Scientist: The target is a bacterial protein-tyrosine-phosphatase: MKKILFVCHGNICRSAMAEFIMKDLVKKEGMEDQFYIESAATSTEEIGNDIYPPAKQKLREKGVPFTRHYARQVTKKDYKLFDVILLMDANNQRNIKHIIPNNPDHKIHLLLDGKNIADPWYTDDFETAYQDILKGCQTWLDRLVWEK

The starting antibody Fv, numbered sequentially along each chain, is: VH: QVQLQQSDAELVKPGASVKISCKASGYTFSGYYIHWAKQKPEQGLEWIGYIALFRDKIKYNEKFKGKATLTADKSSSTAYMQLNSLTSEDSAVYFCKRNGKGHWGQGTTLTVSS VL: DIQMTQSPASLSVSVGETVTITCRASENIFNELAWYQQKQGKSPQLLVYAADNLMDGVPSRFSGSGSGTQYSLKINSLQSEDFGSYYCQHLSYYPYTFGGGTRLEIK

Here is the predicted structure of the unmutated complex.
């Protein structure tokens, strides 16, 4: 069982999209029982809220199933519970340190190596966010499946 | 094309109330936030609050509680801000704004004349 | 409430010069800071979000930086179309307060 936590600022756009995109990917590969996948926020302002409606629309357009989502903040306990914690951008990297100050097991990474995934809350560009998240999810699924 | 069209400038007497409208077009109105801001010529911008149309939630800056009331009519794609008990300190330009690409209304000038 | 202190209040500079506008927050805002440009008689326009992310269509001579409580907007090689007013706003937690503004005048 591999446990993955996706993290962004508010947990209503990028990390929520990543959760459901990765759930769909592992299901299509016949591996959904090998993964535990959640998402969370660095901030508190959207706690309890569902996926942002334009993000839902993008997921529907791409045929990605999703369920009612409840945004939550990342916790110190999450560091112990999850095998990998995947962030959307450099601002997430800075802000997660206020909750999880150390990364001794090297679990915390960017979803997309060397690149920020732009926040569609500001850009209104949900297509670019989707494509970047999909690419990052595919890359990380390959990494986590191969244990050689 | 996203557009927010605000109601015309208002000239009112102290003690009155005014209701400023913000009519949205070019997007799904009920899927977004509408924020309101106040701008006085020499004092800059103040955030008044927002209405989150997709979950009927309203947040106010504490400074504007009791002064401003935010409402919306989803059937007409129109947001409203009512300002009560007007004084000269309420004379300003008021903007509505959708979250995202910085889509702002054109502004509504309110003049409270003693 | 988080207070935003913006400086300078006004600035007169020549085309081609480099300008730096600063905002200081009364507490950590976790890089949740936006910069706006407002031309006279117009609505504000978003230039930068999350402290250092430039909006599409904004010239590369603009850049945002900072962390914690100290943030800056820099304009390299100022152009005549860059004059106007500039505002920062934090988006860390309610209320989302603005800085006092900077009026940028050419000459």
């Amino acid at each position: 069982m591999k446990k993955i936590l996706f993290v962004c600022h508010g947990n209503i756009c990028r990390s929520a999209m990543a959760e459901f995109i990765m759930k769909d990917l592992v299901k299509k590969e016949g591996m959904e029982d090998q993964f535990y996948i959640e998402s969370a926020a660095t901030s508190t302002e959207e706690i309890g809220n569902d996926i942002y409606p334009p993000a839902k629309q993008k997921l529907r357009e791409k045929g990605v199933p999703f369920t009612r989502h409840y945004a939550r903040q990342v916790t110190k306990k999450d560091y112990k519970l999850f095998d990998v914690i995947l962030l959307m951008d450099a601002n997430n990297q800075r802000n997660i340190k206020h909750i999880i100050p150390n990364n001794p097991d090297h679990k915390i990474h960017l979803l997309l190596d060397g690149k920020n995934i732009a926040d569609p809350w500001y850009t209104d560009d949900f297509e670019t966010a989707y494509q970047d998240i999909l690419k990052g999810c595919q890359t990380w699924l390959d990494r986590l499946v191969w244990e050689k | 094309q996203v557009q927010l069209q605000q109601s015309d400038a208002e000239l009112v007497k102290p003690g009155a109330s005014v209701k400023i409208s913000c009519k949205a077009s070019g997007y799904t109105f009920s899927g977004y936030y509408i924020h309101w801001a106040k701008q006085k010529p020499e004092q800059g911008l103040e955030w008044i609050g927002y209405i989150a149309l997709f979950r009927d939630k309203i947040k106010y800056n504490e400074k504007f509680k009791g002064k401003a009331t935010l409402t919306a009519d989803k059937s007409s794609s129109t947001a409203y801000m009512q300002l009560n008990s007007l004084t000269s300190e309420d004379s300003a330009v008021y903007f509505c704004k959708r979250n995202g690409k910085g889509h702002w209304g054109q502004g509504t000038t309110l003049t409270v004349s003693s | 409430d988080i207070q935003m202190t913006q400086s300078p209040a006004s600035l007169s500079v020549s085309v081609g010069e480099t300008v730096t506008i600063t905002c200081r927050a009364s507490e950590n805002i976790f890089n949740e800071l936006a910069w706006y440009q407002q031309k006279q008689g117009k609505s504000p326009q978003l230039l930068v979000y999350a402290a250092d992310n430039l909006m599409d269509g904004v010239p590369s001579r603009f850049s945002g930086s900072g962390s914690g409580t100290q943030y800056s907007l820099k304009i390299n090689s100022l152009q005549s179309e860059d004059f106007g007013s500039y505002y920062c706003q934090h988006l860390s937690y309610y209320p989302y307060t603005f800085g006092g503004g900077t009026r940028l005048e050419i000459k």

Colleague: All structures and outcomes here are computed predictions about the interface, not measurements.

Scientist: With H: and L: marking the binder's heavy and light chains, and target residues unprefixed, is L:P95Y in CDR-L3 likely to hurt the interaction?

Colleague: No, it is predicted to help greatly. The proline makes no steady contact and the tyrosine only grazes E45, so direct contacts hardly explain it. Removing proline may let the loop settle differently. Elsewhere, H:H103 gains a hydrogen bond to D124, while H:Y33 loses one to E46. This becomes the best design so far.

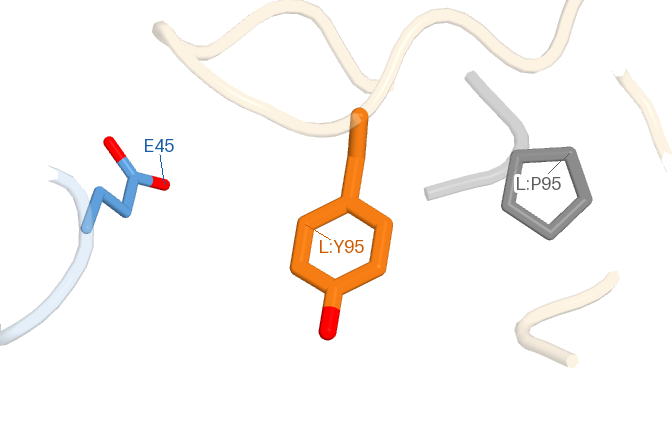
L:P95Y beside target E45, with the old binder laid onto the new pose, the old side chain gray, the new orange and target residues blue. In every panel, a dashed line is a polar contact in that particular model; only those that persist from model to model count as bonds in the text.

Scientist: Weaker or stronger: that design with L:F30S+L:Y93S?

Colleague: Weaker, by prediction, so neither stays. In CDR-L3, L:Y93 lies against H9, G10, I12, E45, E46 and W121 and hydrogen-bonds to D119, whereas serine scarcely reaches E45. In CDR-L1, L:S30 keeps the backbone bond to N95 but loses the packing on H98. Losing either ring could be responsible.

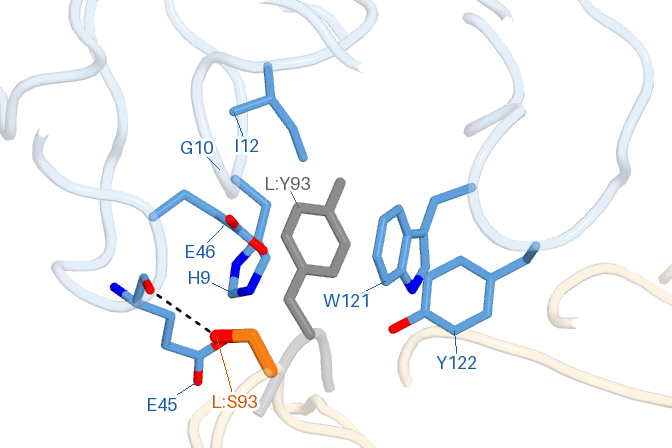
L:Y93S among target H9, I12, E45, E46 and W121.

Scientist: Is binding impaired by H:Y33R+H:R55N?

Colleague: Yes, predicted binding is impaired, and the candidate is dropped. The salt bridge to E46 passes from H:R55 in CDR-H2 to H:R33 in CDR-H1. That apparently fails to repay the loss of the tyrosine's packing on Y52 and the old arginine's hydrogen bond to N49.

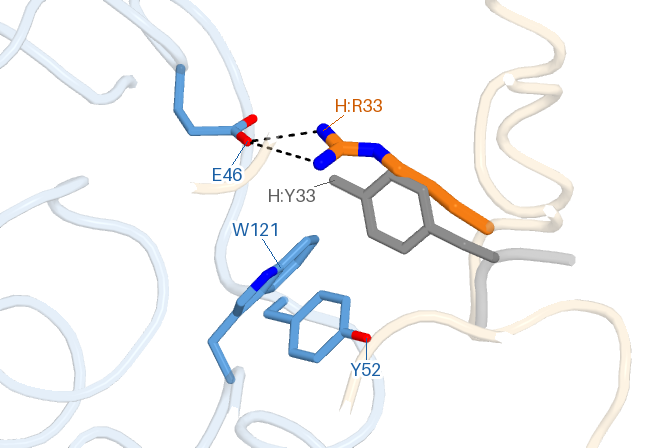
H:Y33R with target E46, Y52 and W121.

Scientist: Which way does affinity move with H:Y32R+L:Y49R?

Colleague: Sharply downward in the prediction. H:Y32 in CDR-H1 rests on P54, while the framework residue L:Y49 lies against Y122 and T123 and bonds to the backbone of D119. With the arginines, the binder cannot be placed reliably, so there are no new contacts to interpret.

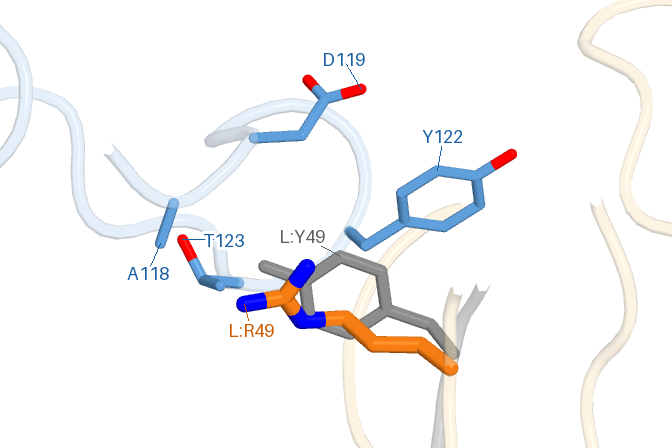
L:Y49R with target A118, D119, Y122 and T123.

Scientist: Suppose H:K101Y+L:Y96F were introduced. What would happen?

Colleague: Binding would be expected to weaken greatly. H:Y101 in CDR-H3 keeps the lysine's backbone bond with Y122, but L:F96 in CDR-L3 loses the tyrosine's contact with W121. The bond from H:H103 to D124 also goes. This candidate cannot separate the two replacements.

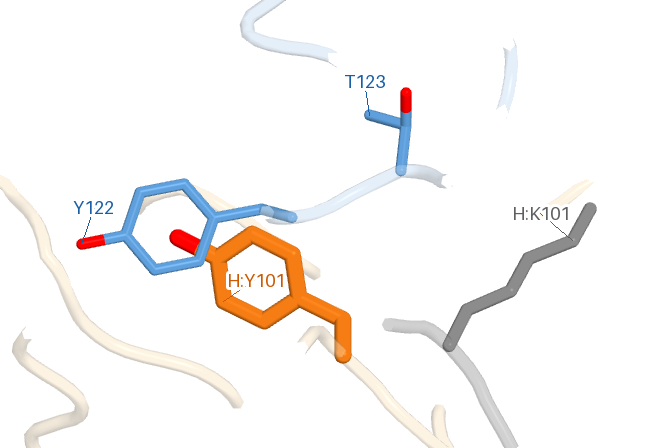
H:K101Y beside target Y122 and T123.

Scientist: Is H:G100K likely to hurt the interaction?

Colleague: Yes, the predicted damage is severe. This CDR-H3 glycine brushes W121, Y122 and D124, and with lysine no trustworthy pose emerges. Probably there is too little room for a large side chain, or the loop needs glycine's backbone freedom.

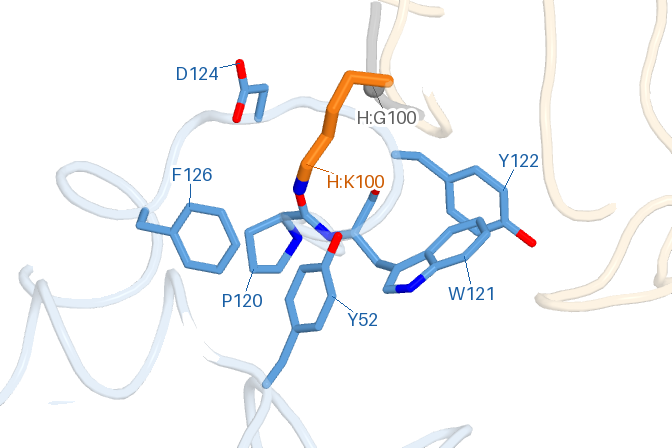
H:G100K among target Y52, W121, Y122 and D124.

Scientist: Weaker or stronger with H:R98K+L:E32A+L:Y93F?

Colleague: Much weaker, as modelled. The replacements alter the CDR-H3 salt-bridge partner of D124 and remove the groups through which L:E32 bonds to H9 and L:Y93 to D119. The new pose is too uncertain to show which matters.

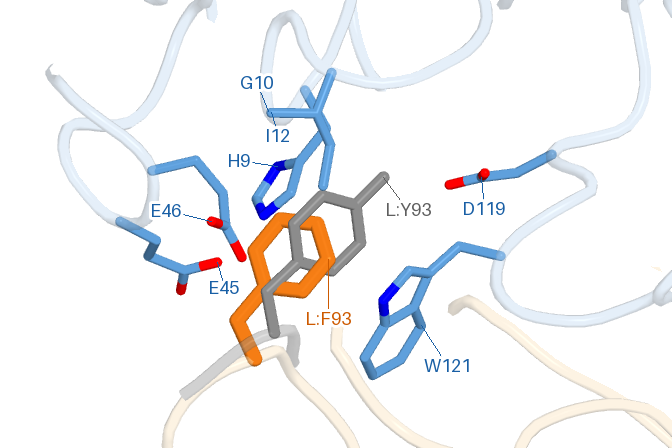
L:Y93F among target H9, E45, E46, D119 and W121.

Scientist: Is binding impaired by H:F54Y+H:R98K+L:S92N?

Colleague: Yes, heavily, in the prediction. Yet each keeps its predecessor's contacts: H:Y54 in CDR-H2 with Y52 and P53, H:K98 with D124, and L:N92 in CDR-L3 with E45. H:R55 loses its bond to N49, but H:Y33 gains one to E46. The contacts do not explain so large a drop.

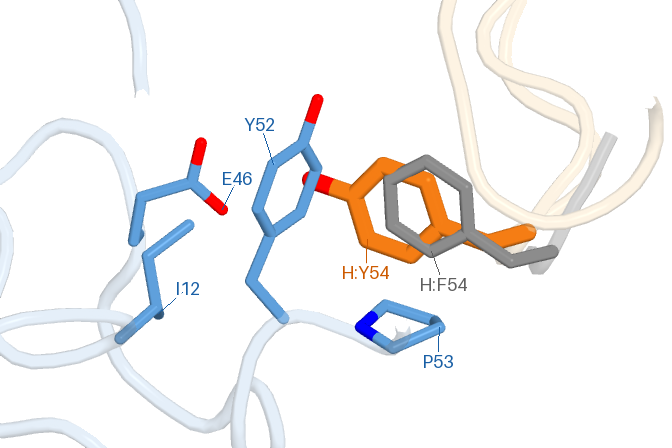
H:F54Y with target I12, E46, Y52 and P53.

Scientist: Which way does affinity move with H:G31W+L:E32M?

Colleague: Upward, by prediction, and both join the best design so far. In CDR-H1, tryptophan covers P53, P54 and Q57, where glycine only skims the surface. In CDR-L1, methionine gives up the hydrogen bond to H9 but packs against H9 and Y122 and removes a negative charge near E45. Added packing, reduced repulsion or both may account for it.

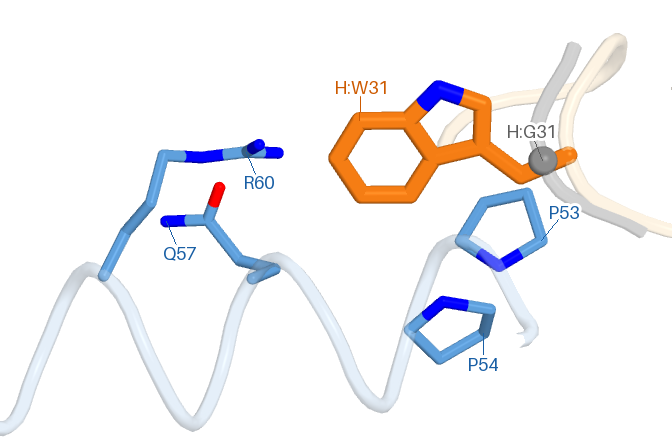
H:G31W with target P53, P54, Q57 and R60.

Scientist: Suppose L:M55L were added. What would happen?

Colleague: Little change is predicted, so methionine stays. Both side chains rest on T123 from CDR-L2, which suggests that either hydrophobic residue serves.

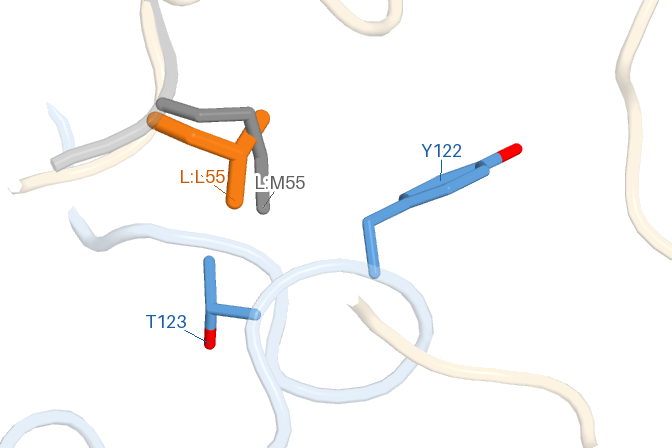
L:M55L beside target Y122 and T123.

Scientist: Is H:N99T+L:Y93R+L:Y94N likely to hurt the interaction?

Colleague: No, it is predicted to help, and all three carry forward. H:T99 in CDR-H3 keeps asparagine's hydrogen bond to Y52 and adds packing on W121. L:R93 gives up the tyrosine's contacts with H9, I12, D119 and Y122 but forms a salt bridge with E46, while L:N94 lets go of E45 and E46. A positive charge plausibly suits this acidic patch, though no replacement is isolated.

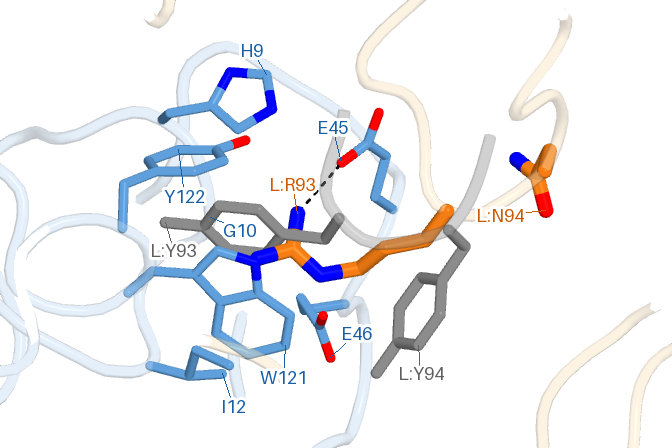
L:Y93R+L:Y94N among target H9, I12, E45, E46 and W121.

Scientist: Weaker or stronger with H:T99I+H:G100W?

Colleague: Far weaker, as computed. Isoleucine lacks threonine's hydroxyl and loses the bond to Y52, touching D124 instead. Tryptophan lies against W121 and Y122, but H:H103 loses its bond to D124. As with lysine, bulk at H:G100 may disturb the loop.

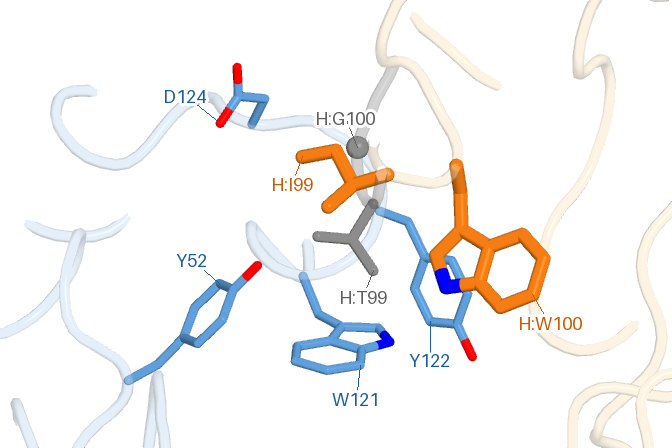
H:T99I+H:G100W with target Y52, W121, Y122 and D124.

Scientist: Is binding impaired by H:K101Y alone?

Colleague: Yes, modelled binding is impaired. Both residues bond to the Y122 backbone and touch T123. The framework residue L:L46 loses contact with Y122, while L:R93 gains a backbone bond to E45, so the contacts offer no clear reason.

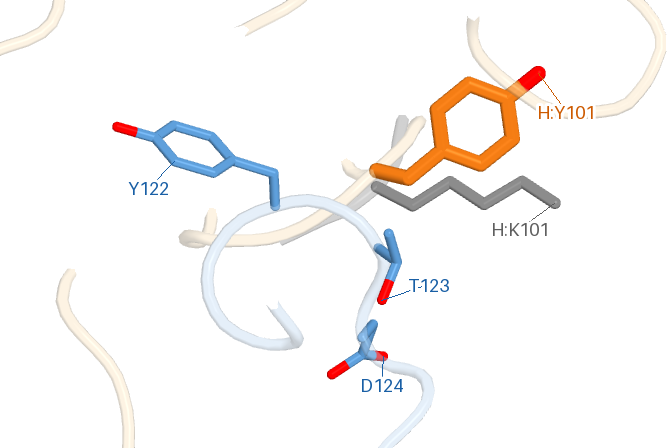
H:K101Y with target Y122, T123 and D124.

Scientist: Which way does affinity move with L:L91F+L:R93L?

Colleague: Downward, in the prediction. L:F91 in CDR-L3 loses leucine's packing on Y122 and only grazes E45 and W121. L:L93 still touches E45 but loses W121 and the salt bridge to E46. A purely hydrophobic side chain seems a poor partner for those carboxylates, although either replacement could contribute.

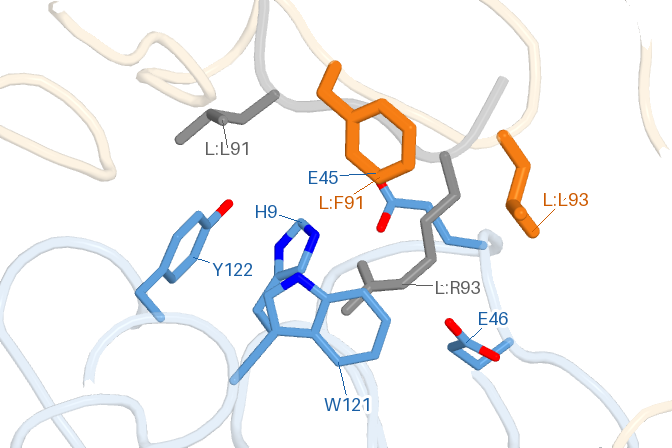
L:L91F+L:R93L among target H9, E45, E46, W121 and Y122.

Scientist: Suppose H:W31D+H:T99P+L:N94Y were introduced. What then?

Colleague: Binding would be expected to fall steeply. Aspartate keeps only P53 from the tryptophan's patch, and proline stays against W121 but loses the bond to Y52. The restored L:Y94 touches E45, apparently without making up for those losses.

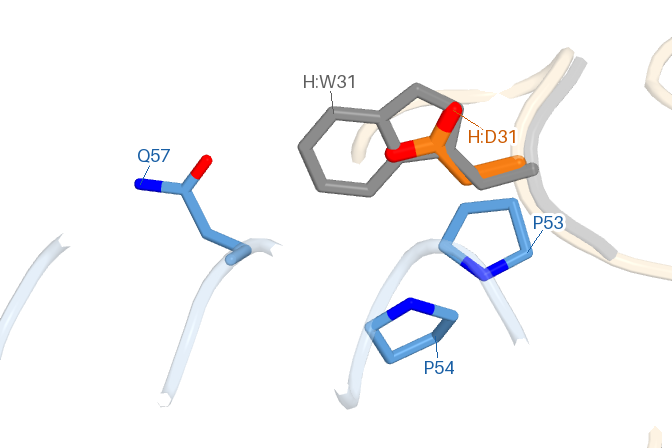
H:W31D with target P53, P54 and Q57.

Scientist: Is H:Y32R alone likely to hurt the interaction?

Colleague: No, predicted binding stays about the same, and tyrosine is retained. Arginine preserves the packing on Y52 and P54 and adds a salt bridge to D124, without evident benefit. This points to L:Y49R in the earlier pair's decline, although the surrounding design differs.

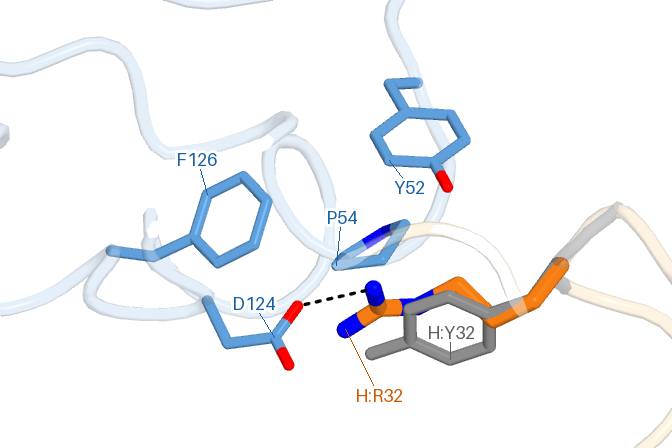
H:Y32R with target Y52, P54, D124 and F126.

Scientist: Weaker or stronger with H:Y32W+L:S92K?

Colleague: Weaker, by prediction. Tryptophan keeps Y52 and P54 and reaches D124, and lysine lies against E45, which serine barely meets. However, L:L46 loses its packing on Y122 and L:R93 its packing on E46, so the larger side chains may unsettle other contacts.

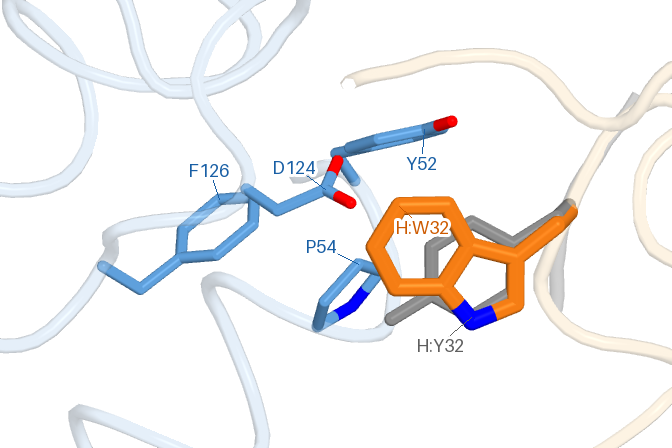
H:Y32W with target Y52, P54, D124 and F126.

Scientist: Which design is best overall?

Colleague: The one carrying H:G31W+H:N99T+L:E32M+L:Y93R+L:Y94N+L:P95Y, predicted with a confident interface to bind far better than the start: VH: QVQLQQSDAELVKPGASVKISCKASGYTFSWYYIHWAKQKPEQGLEWIGYIALFRDKIKYNEKFKGKATLTADKSSSTAYMQLNSLTSEDSAVYFCKRTGKGHWGQGTTLTVSS VL: DIQMTQSPASLSVSVGETVTITCRASENIFNMLAWYQQKQGKSPQLLVYAADNLMDGVPSRFSGSGSGTQYSLKINSLQSEDFGSYYCQHLSRNYYTFGGGTRLEIK

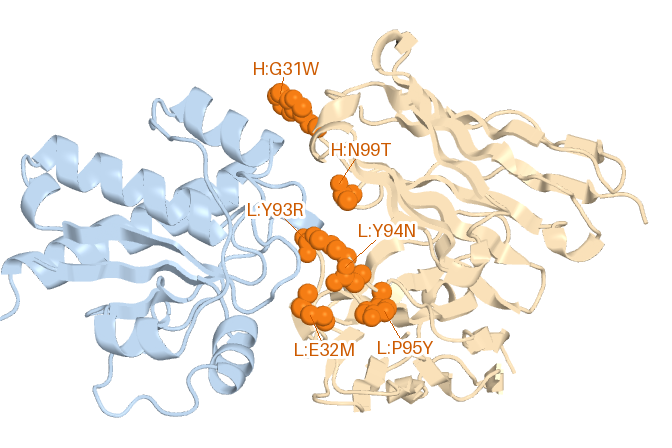
The whole final complex, with the target pale blue, the binder pale orange and side chains that differ from the start as orange spheres.

Scientist: What does this target want from a binder?

Colleague: The predictions favor aromatic cover over Y52, P53 and P54 from H:W31, H:Y32 and H:F54, with arginine tolerated in place of H:Y32, and a small hydrogen-bonding partner for Y52 at H:T99. Around W121, Y122 and T123 they favor rings and hydrophobic side chains at H:Y33, L:L46, L:Y49 and L:L91, plus the backbone bond from H:K101.

The acidic residues suit positive or polar partners: H:R55 and L:R93 for E46, and H:R98 and H:H103 for D124. Neutral L:M32 covers H9, and L:F30 covers N95 and H98. Tyrosine is strongly favored over proline at L:95, the only gain traced to a single replacement.

The predictions argue most directly against bulk at H:G100 and tyrosine at H:K101. From combined replacements, and so less certainly, they also disfavor shrinking contact aromatics to small polar residues, losing the hydrogen bond to Y52, and introducing H:R98K or L:Y49R.